# Tuning a helical minibinder against an archaeal protein domain

How can a small protein cover a surface where oily side chains lie among acids and bases? Burying hydrocarbon is favorable, but taking water away from a charge is costly unless a partner replaces it. The target posing this problem is an archaeal DNA polymerase beta domain protein region, and the binder has 87 residues.

Target sequence: MQEKQSLDKLKVAVKKLREHYDVHAVILFGSRARGDYKPWSDYDLLIIADFTERYLDRIGRLLEILDLGINLEPHPYTLNEALEMLKKGSPTILDALSEGIILFESKKFEVVKKAYEELLKKGLKKSKVSYVLPEKE

Starting binder: DLEEILERLAEEAIKEFLEENPVDEEEEREFLFFLERKAKRLVKMLLEAIKFQGGPEALEEIEDFPRDLYRILEYWGRRRRRREEEE

Here is the predicted structure of the unmutated complex.
């Protein structure tokens, strides 16, 4: 029942996040989303919300908020930051969008999904090495 | 290079944390490995965030890194004591 307990805790995590922030997306990514995890692997969560804090202050606050008995690793970005990271080829955002499991999304997240779809159309030289940037390296 | 600087600062913060929060000698190696792994991931996450933020806030993130990291080390240490089998 470890998987059911973990899923329940991820649902609680979404609820707690929405109590503290205007959340646009929560996406599980990394080994837990791919299925190649070890028992000690973190649950990597991409969290897109209206953060106003500096990055490490977000991390510290989120670790306290999400102290739910599983190893949650928060990756907290604002909507604008996520869009910039996507446009610049961030592995974090690209992994989340290509292989992540969406735990929550709002209407504001649509702008990120549309931007991702446009990049796929334009940069579809993406072989399995999608981390290699388009021709403008 | 900024990544090397942040990693060195993280190593120093971990040493300080372990001196203030000692564990058994047998456990210390595993705990050190755990903390170093988590800190290296955090450094990469911070650098990625700084890369897209830019400007004065990025400088504050770098200047405050040792203090902010130590607070996070306290969380990771507390978490490990409270429950187990996690790295």
């Amino acid at each position: 029942m470890q998987e059911k307990q973990s899923l329940d805790k991820l649902k609680v995590a979404v609820k707690k996040l929405r109590e503290h922030y205007d959340v646009h997306a929560v996406i599980l990514f990394g080994s837990r989303a791919r299925g190649d995890y070890k028992p000690w692997s973190d649950y990597d969560l991409l969290i897109i919300a209206d953060f106003t804090e500096r990055y490490l202050d977000r991390i510290g606050r989120l670790l306290e908020i999400l102290d739910l008995g599983i190893n949650l690793e928060p990756h907290p970005y604002t909507l604008n930051e996520a869009l910039e990271m996507l446009k610049k080829g961030s592995p974090t955002i690209l992994d989340a969008l290509s292989e992540g499991i969406i735990l929550f999304e709002s209407k504001k997240f649509e702008v990120v999904k549309k931007a991702y779809e446009e990049l796929l159309k334009k940069g579809l030289k993406k072989s399995k090495v999608s981390y290699v940037l388009p021709e403008k390296e | 290079d900024l990544e090397e600087i942040l990693e060195r600062l993280a190593e120093e913060a971990i040493k300080e944390f372990l001196e203030e929060n000692p564990v058994d000698e047998e456990e210390e190696r595993e705990f050190l490995f755990f903390l170093e792994r988590k800190a290296k991931r955090l450094v990469k996450m911070l650098l990625e965030a700084i890369k897209f933020q830019g400007g004065p806030e990025a400088l504050e993130e770098i200047e405050d890194f040792p203090r902010d990291l130590y607070r996070i080390l306290e969380y990771w240490g507390r978490r490990r004591r409270r429950r187990e089998e996690e790295e």

All structures and binding outcomes here are computer predictions, not measurements. Each round mutates the current lead, initially the starting binder.

## Round 1: leucine 42 to alanine, phenylalanine 65 to tyrosine, arginine 82 to glutamine

Problem: What follows from trimming a side chain in helix 2 and altering two in helix 3?

Solution: The mutations are expected to reduce affinity sharply. Leu42 lay against target Leu56 and Ile59, Phe65 against target Leu56, and Arg82 paired with target Asp67. The variant cannot be placed reliably, so lost hydrophobic packing is only a plausible cause.

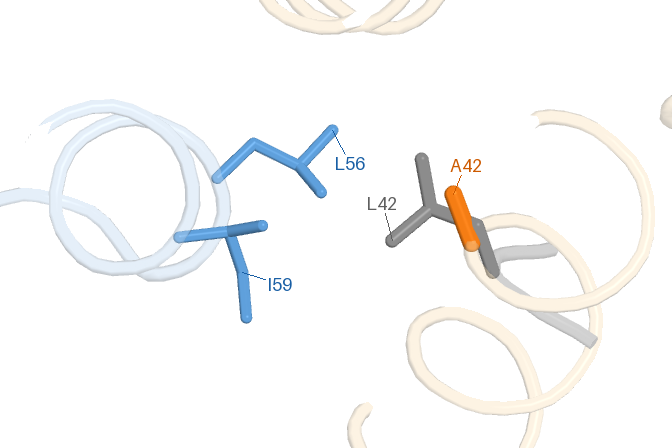
Leucine 42 to alanine, with the old side chain gray, the new one orange, and target Leu56 and Ile59 blue. Only one of the repeated predictions is pictured each time, with dashes for its possible hydrogen bonds; the text counts only contacts that most of the models share.

## Round 2: glutamate 85 to lysine, glutamate 87 to glutamine

Problem: Does charge near the binder's C-terminus matter?

Solution: These mutations are predicted to be neutral. Neither position holds a lasting target contact before or after, which probably explains the indifference. The starting binder remains the current lead.

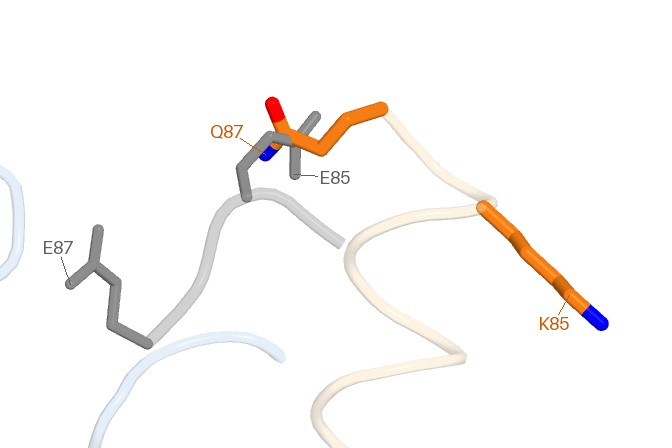
Glutamate 85 to lysine and glutamate 87 to glutamine, with the old binder overlaid on the new pose and no target residue within drawing range.

## Round 3: arginine 41 to valine, leucine 42 to serine, leucine 46 to arginine

Problem: How does helix 2 respond to rearranged polar and oily groups?

Solution: Binding is predicted to be severely impaired, and no dependable pose emerges. Arg41 had formed salt bridges with target Asp42 and Asp44, while the leucines together covered target Tyr55, Leu56 and Ile59. Valine cannot pair with acids, and serine and arginine suit an oily patch poorly, so any of the three could contribute.

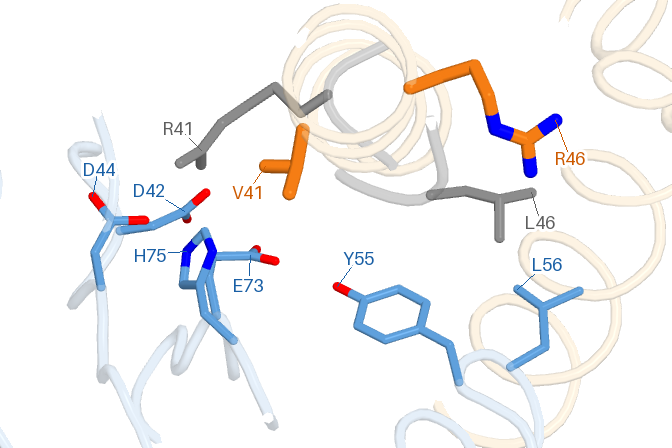
Arginine 41 to valine and leucine 46 to arginine, with target Asp42, Asp44, Tyr55, Leu56, Glu73 and His75.

## Round 4: glutamine 53 to alanine, tyrosine 75 to proline, arginine 82 to tyrosine

Problem: What do a smaller residue in helix 2 and two replacements in helix 3 bring?

Solution: Together they are expected to enhance affinity, and the variant becomes the current lead. Gln53 only grazed the target, whereas Ala53 nestles against target Tyr77, Glu81 and Met85, suggesting that a methyl group allows a closer fit.

Pro75 keeps tyrosine's contact with target Leu63 but not Asp67. Tyr82 replaces a salt bridge to target Asp67 with a hydrogen bond and touches target Gly69. No mutation earns sole credit, and proline, usually disruptive in helices, may merely be tolerated.

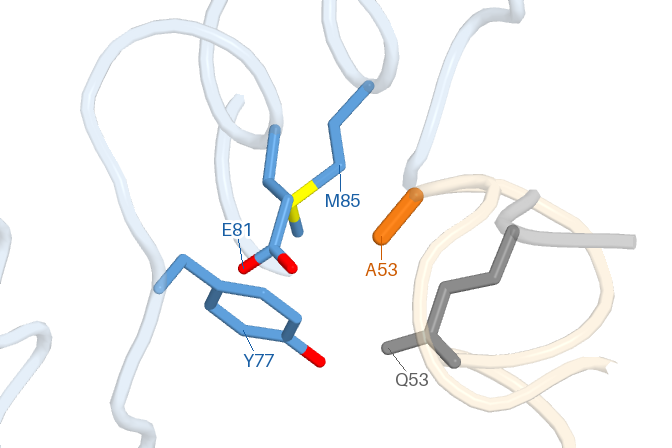
Glutamine 53 to alanine beside target Tyr77, Glu81 and Met85, with the old binder overlaid on the new pose.

## Round 5: leucine 46 to threonine, glutamate 61 to aspartate

Problem: What happens when helices 2 and 3 each get a shorter side chain?

Solution: The pair is predicted to be strongly deleterious. Leu46 rested on target Leu56, which Thr46 only brushes. Glu61 bridged to target Arg54 and hydrogen-bonded to the backbone of target Leu56, but Asp61 holds neither. Its charge is unchanged, so reach appears to matter.

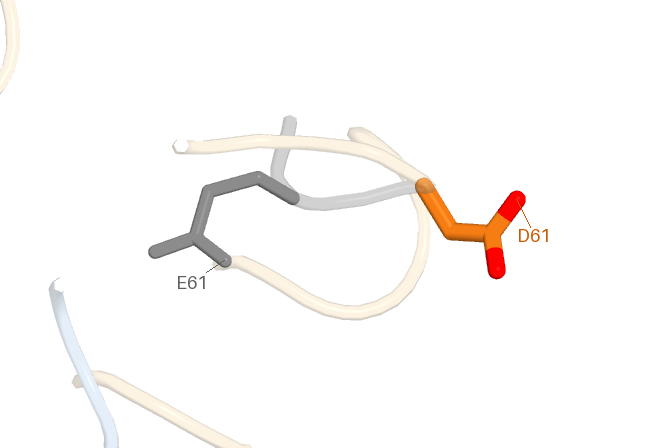
Glutamate 61 to aspartate, with the old binder overlaid on the new pose and no target residue within drawing range.

## Round 6: lysine 38 to arginine, alanine 49 to serine, glutamate 87 to glutamine

Problem: How do conservative mutations in helix 2 and the tail fare?

Solution: They are expected to reduce affinity greatly. Yet Arg38 retains the salt bridges to target Asp42 and Glu73, Ser49 still meets target Tyr55 and Tyr77, and position 87 stays unengaged. Helix 3 loses contacts with target Leu63 and Glu64, but those at the mutated sites do not explain the result.

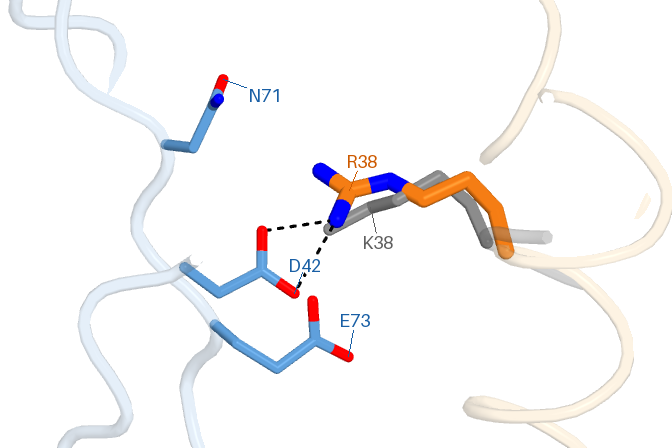
Lysine 38 to arginine, with target Asp42, Asn71 and Glu73.

## Round 7: aspartate 24 to glutamate, arginine 79 to tyrosine

Problem: What comes of a longer loop acid and an aromatic ring in helix 3?

Solution: This combination is predicted to improve binding, and both mutations carry forward. Arg79 touched target Leu63 and hydrogen-bonded to the target backbone at Leu66 and Leu72. Tyr79 bonds to that backbone at Leu63, Leu66 and Asp67, and lies against target Leu63, Asp67, Asn71 and Leu72. Since position 24 never engages the target steadily, the ring's broader packing is the likelier cause.

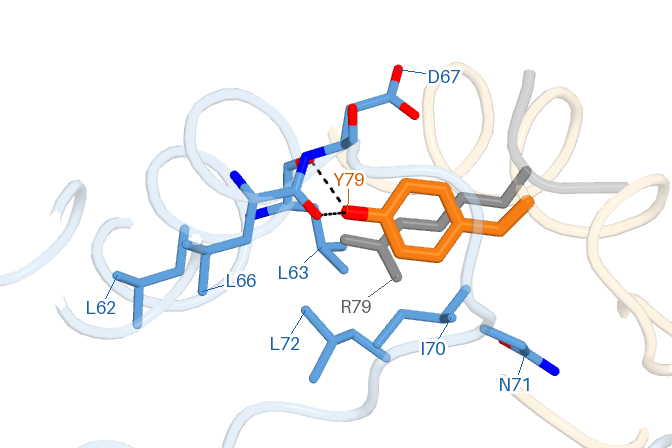
Arginine 79 to tyrosine among target residues including Leu63, Leu66, Asp67, Asn71 and Leu72.

## Round 8: proline 56 to isoleucine, tyrosine 82 to arginine

Problem: What if the loop after helix 2 gains a branched side chain while position 82 reverts?

Solution: The mutations are predicted to be beneficial and join the current lead. Pro56 had no stable partner, whereas Ile56 reaches target Tyr55, Tyr77 and Glu81, plausibly burying more aromatic surface. Arg82 trades tyrosine's hydrogen bond and packing for its original salt bridge with target Asp67. Either mutation could contribute.

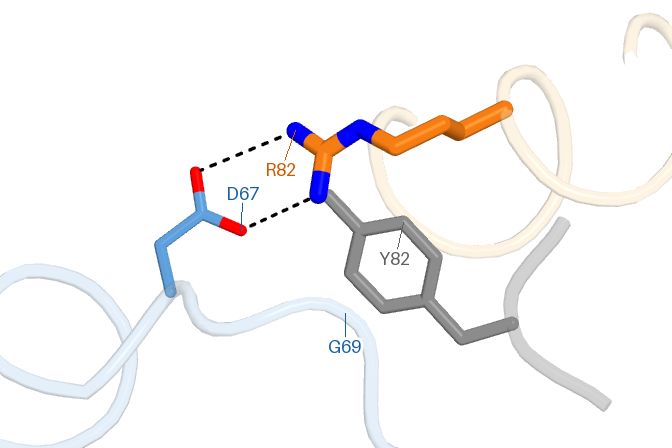
Tyrosine 82 to arginine near target Asp67 and Gly69, with the old binder overlaid on the new pose.

## Round 9: phenylalanine 31 to methionine, glutamate 60 to arginine

Problem: Does losing a ring in helix 2 while reversing a charge in helix 3 alter binding?

Solution: Expected affinity is about the same, so the current lead stays. Position 31 has no regular target partner in either form. Glu60 made a backbone hydrogen bond with target Arg54, which Arg60 merely skims, so that bond seems dispensable.

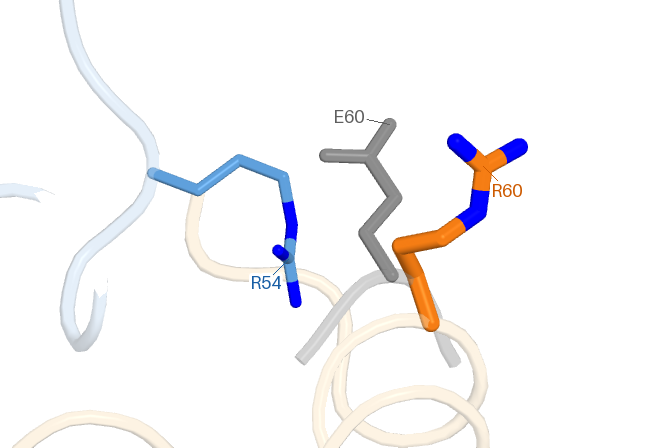
Glutamate 60 to arginine beside target Arg54.

## Round 10: aspartate 68 to asparagine, tyrosine 79 to arginine

Problem: How does a more positive helix 3 perform?

Solution: These mutations are predicted to impair binding. Asn68 still touches target Leu56 but loses the salt bridge to target Arg54. Arg79 pairs with target Asp67, giving up tyrosine's packing, by now against target Gly69, Ile70 and Asn71. Taken with round 7, this suggests the ring is worth more than a charge pair, though neither round isolates it.

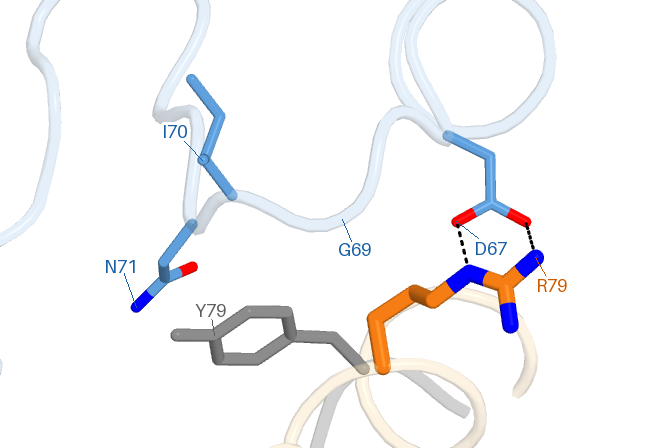
Tyrosine 79 to arginine, with target Asp67, Gly69, Ile70 and Asn71.

## Round 11: glutamate 60 to arginine, glutamate 63 to arginine

Problem: What do two charge reversals early in helix 3 do?

Solution: The predicted effect is neutral, and neither is kept. Position 63 stays off the interface, while Arg60 exchanges the backbone bond for packing against the like-charged target Arg54. A new salt bridge from binder Asp64 to that arginine may offset any repulsion.

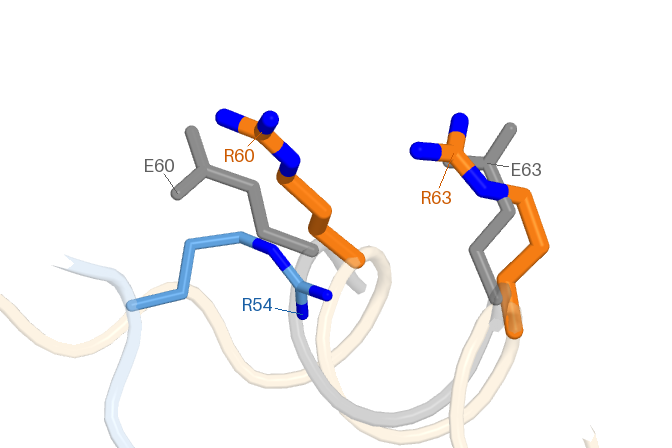
Glutamate 60 to arginine and glutamate 63 to arginine, with target Arg54.

## Round 12: leucine 32 to glutamate, aspartate 68 to serine

Problem: What if helix 2 gains an acid and helix 3 loses one?

Solution: Affinity is expected to hold steady, leaving the current lead in place. Position 32 has no persistent target contact either way. Ser68 loses the bridge to target Arg54 but hydrogen-bonds to target Asp57, formerly a like-charged neighbor. Binder Asp64 again pairs with target Arg54, so gains and losses may cancel.

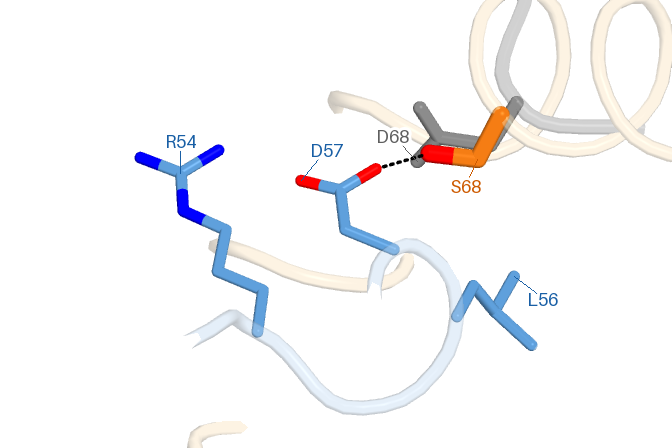
Aspartate 68 to serine, with target Arg54, Leu56 and Asp57.

## Round 13: leucine 32 to arginine, lysine 51 to glutamate, glutamate 60 to arginine

Problem: Does redistributing charge across helices 2 and 3 matter?

Solution: Little change in binding is predicted, and the variant is set aside. Position 32 remains unengaged, and either residue at 51 scarcely reaches target Lys88. Arg60 leans on target Arg54 and keeps the backbone hydrogen bond, which needs no particular side chain.

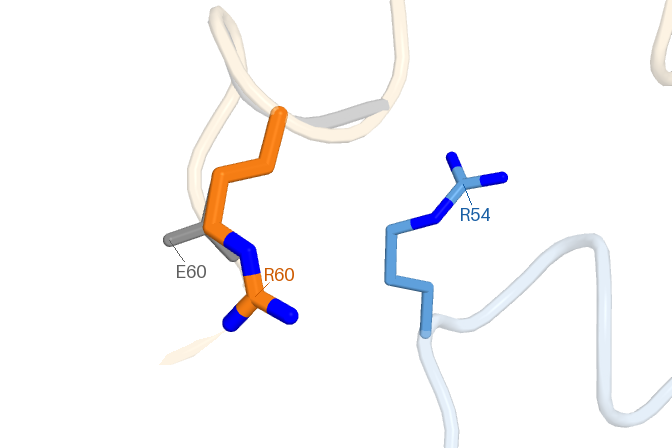
Glutamate 60 to arginine, shown with target Arg54.

## Round 14: arginine 29 to glutamate, lysine 51 to glutamate, glutamate 60 to arginine

Problem: What about a similar set with a more acidic helix 2?

Solution: This too is predicted to be neutral and is not adopted. Position 29 finds no lasting partner, Glu51 remains marginal to target Lys88, and Arg60 preserves the backbone bond to target Arg54. These charges seem peripheral to binding.

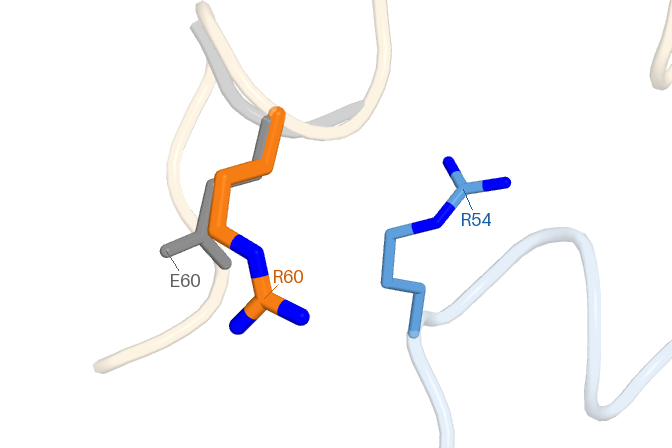
Target Arg54 alongside the binder's glutamate 60 to arginine mutation.

## Round 15: glutamate 61 to methionine, arginine 78 to proline

Problem: How does helix 3 fare with two charges made nonpolar?

Solution: A large loss of affinity is expected. Glu61 paired with target Arg54 and hydrogen-bonded to the target backbone at Tyr55 and Leu56, whereas Met61 only rests against that leucine. Pro78 forfeits arginine's salt bridges to target Glu64 and Asp67 and may distort the helix. Both sites lose polar anchors, so the blame cannot be apportioned.

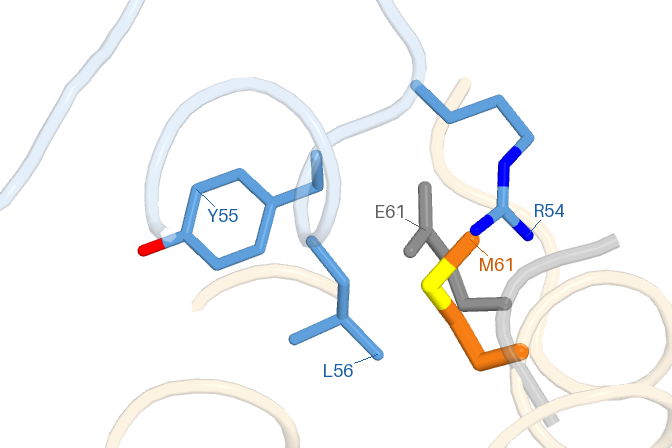
Glutamate 61 to methionine, with target Arg54, Tyr55 and Leu56.

## Round 16: arginine 37 to leucine, phenylalanine 52 to aspartate

Problem: What results from removing one charge in helix 2 and adding another?

Solution: The mutations are predicted to be highly deleterious, leaving no trustworthy pose. Arg37 had paired with target Asp42, and Phe52 lay against target Met85 and the stretch from Lys88 to Pro91. Aspartate is small and costly to bury, so it probably cannot replace the ring, although losing the arginine may also count.

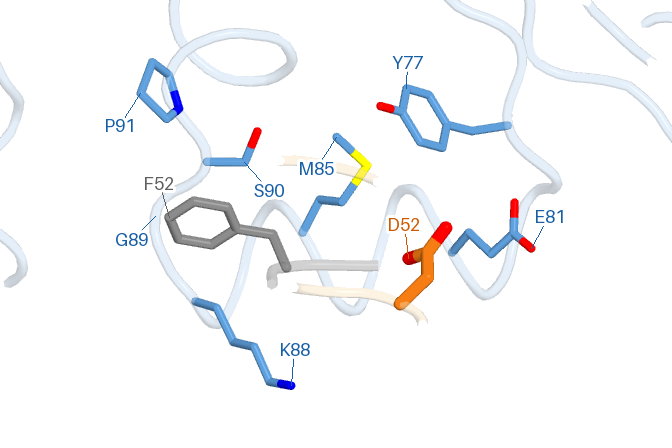
Phenylalanine 52 to aspartate, overlaid on the earlier pose, with target residues including Met85, Lys88, Gly89, Ser90 and Pro91.

## What this target wants

The best design comes from round 8 and is predicted to bind far better than the start. It carries aspartate 24 to glutamate, glutamine 53 to alanine, proline 56 to isoleucine, tyrosine 75 to proline and arginine 79 to tyrosine.

Final binder: DLEEILERLAEEAIKEFLEENPVEEEEEREFLFFLERKAKRLVKMLLEAIKFAGGIEALEEIEDFPRDLYRILEPWGRYRRRREEEE

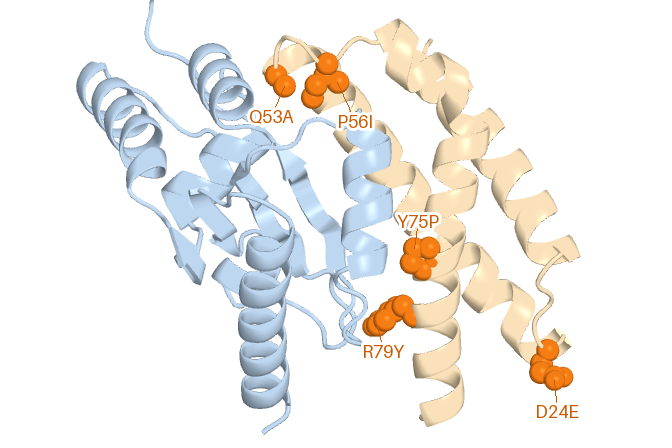
The final complex, with the target pale blue, the binder pale orange, and side chains that differ from the start as orange spheres.

Because mutations came in groups, preferences at single positions are inferences. The predictions favor a hydrophobic center, with binder Leu42, Leu46, Phe65 and Ile72 covering target Leu56 and Ile59. Beside it, they favor small residues at binder positions 49 and 53, a ring at 52 and a branched hydrocarbon at 56, fitted around target Tyr55, Tyr77 and Met85. Binder position 79 appears better served by tyrosine than arginine.

Around this packing, the predictions favor matched charges: binder Arg37, Lys38 and Arg41 facing target Asp42, Asp44 and Glu73, and binder Arg78 and Arg82 facing target Glu64 and Asp67. Binder position 61 seems to need glutamate's length and charge to reach target Arg54 and the adjacent backbone.

Changing peripheral charges offers little predicted gain. The changes to avoid are those that shrink the central leucines, put polar groups into hydrophobic contacts, or shorten or remove the polar anchors.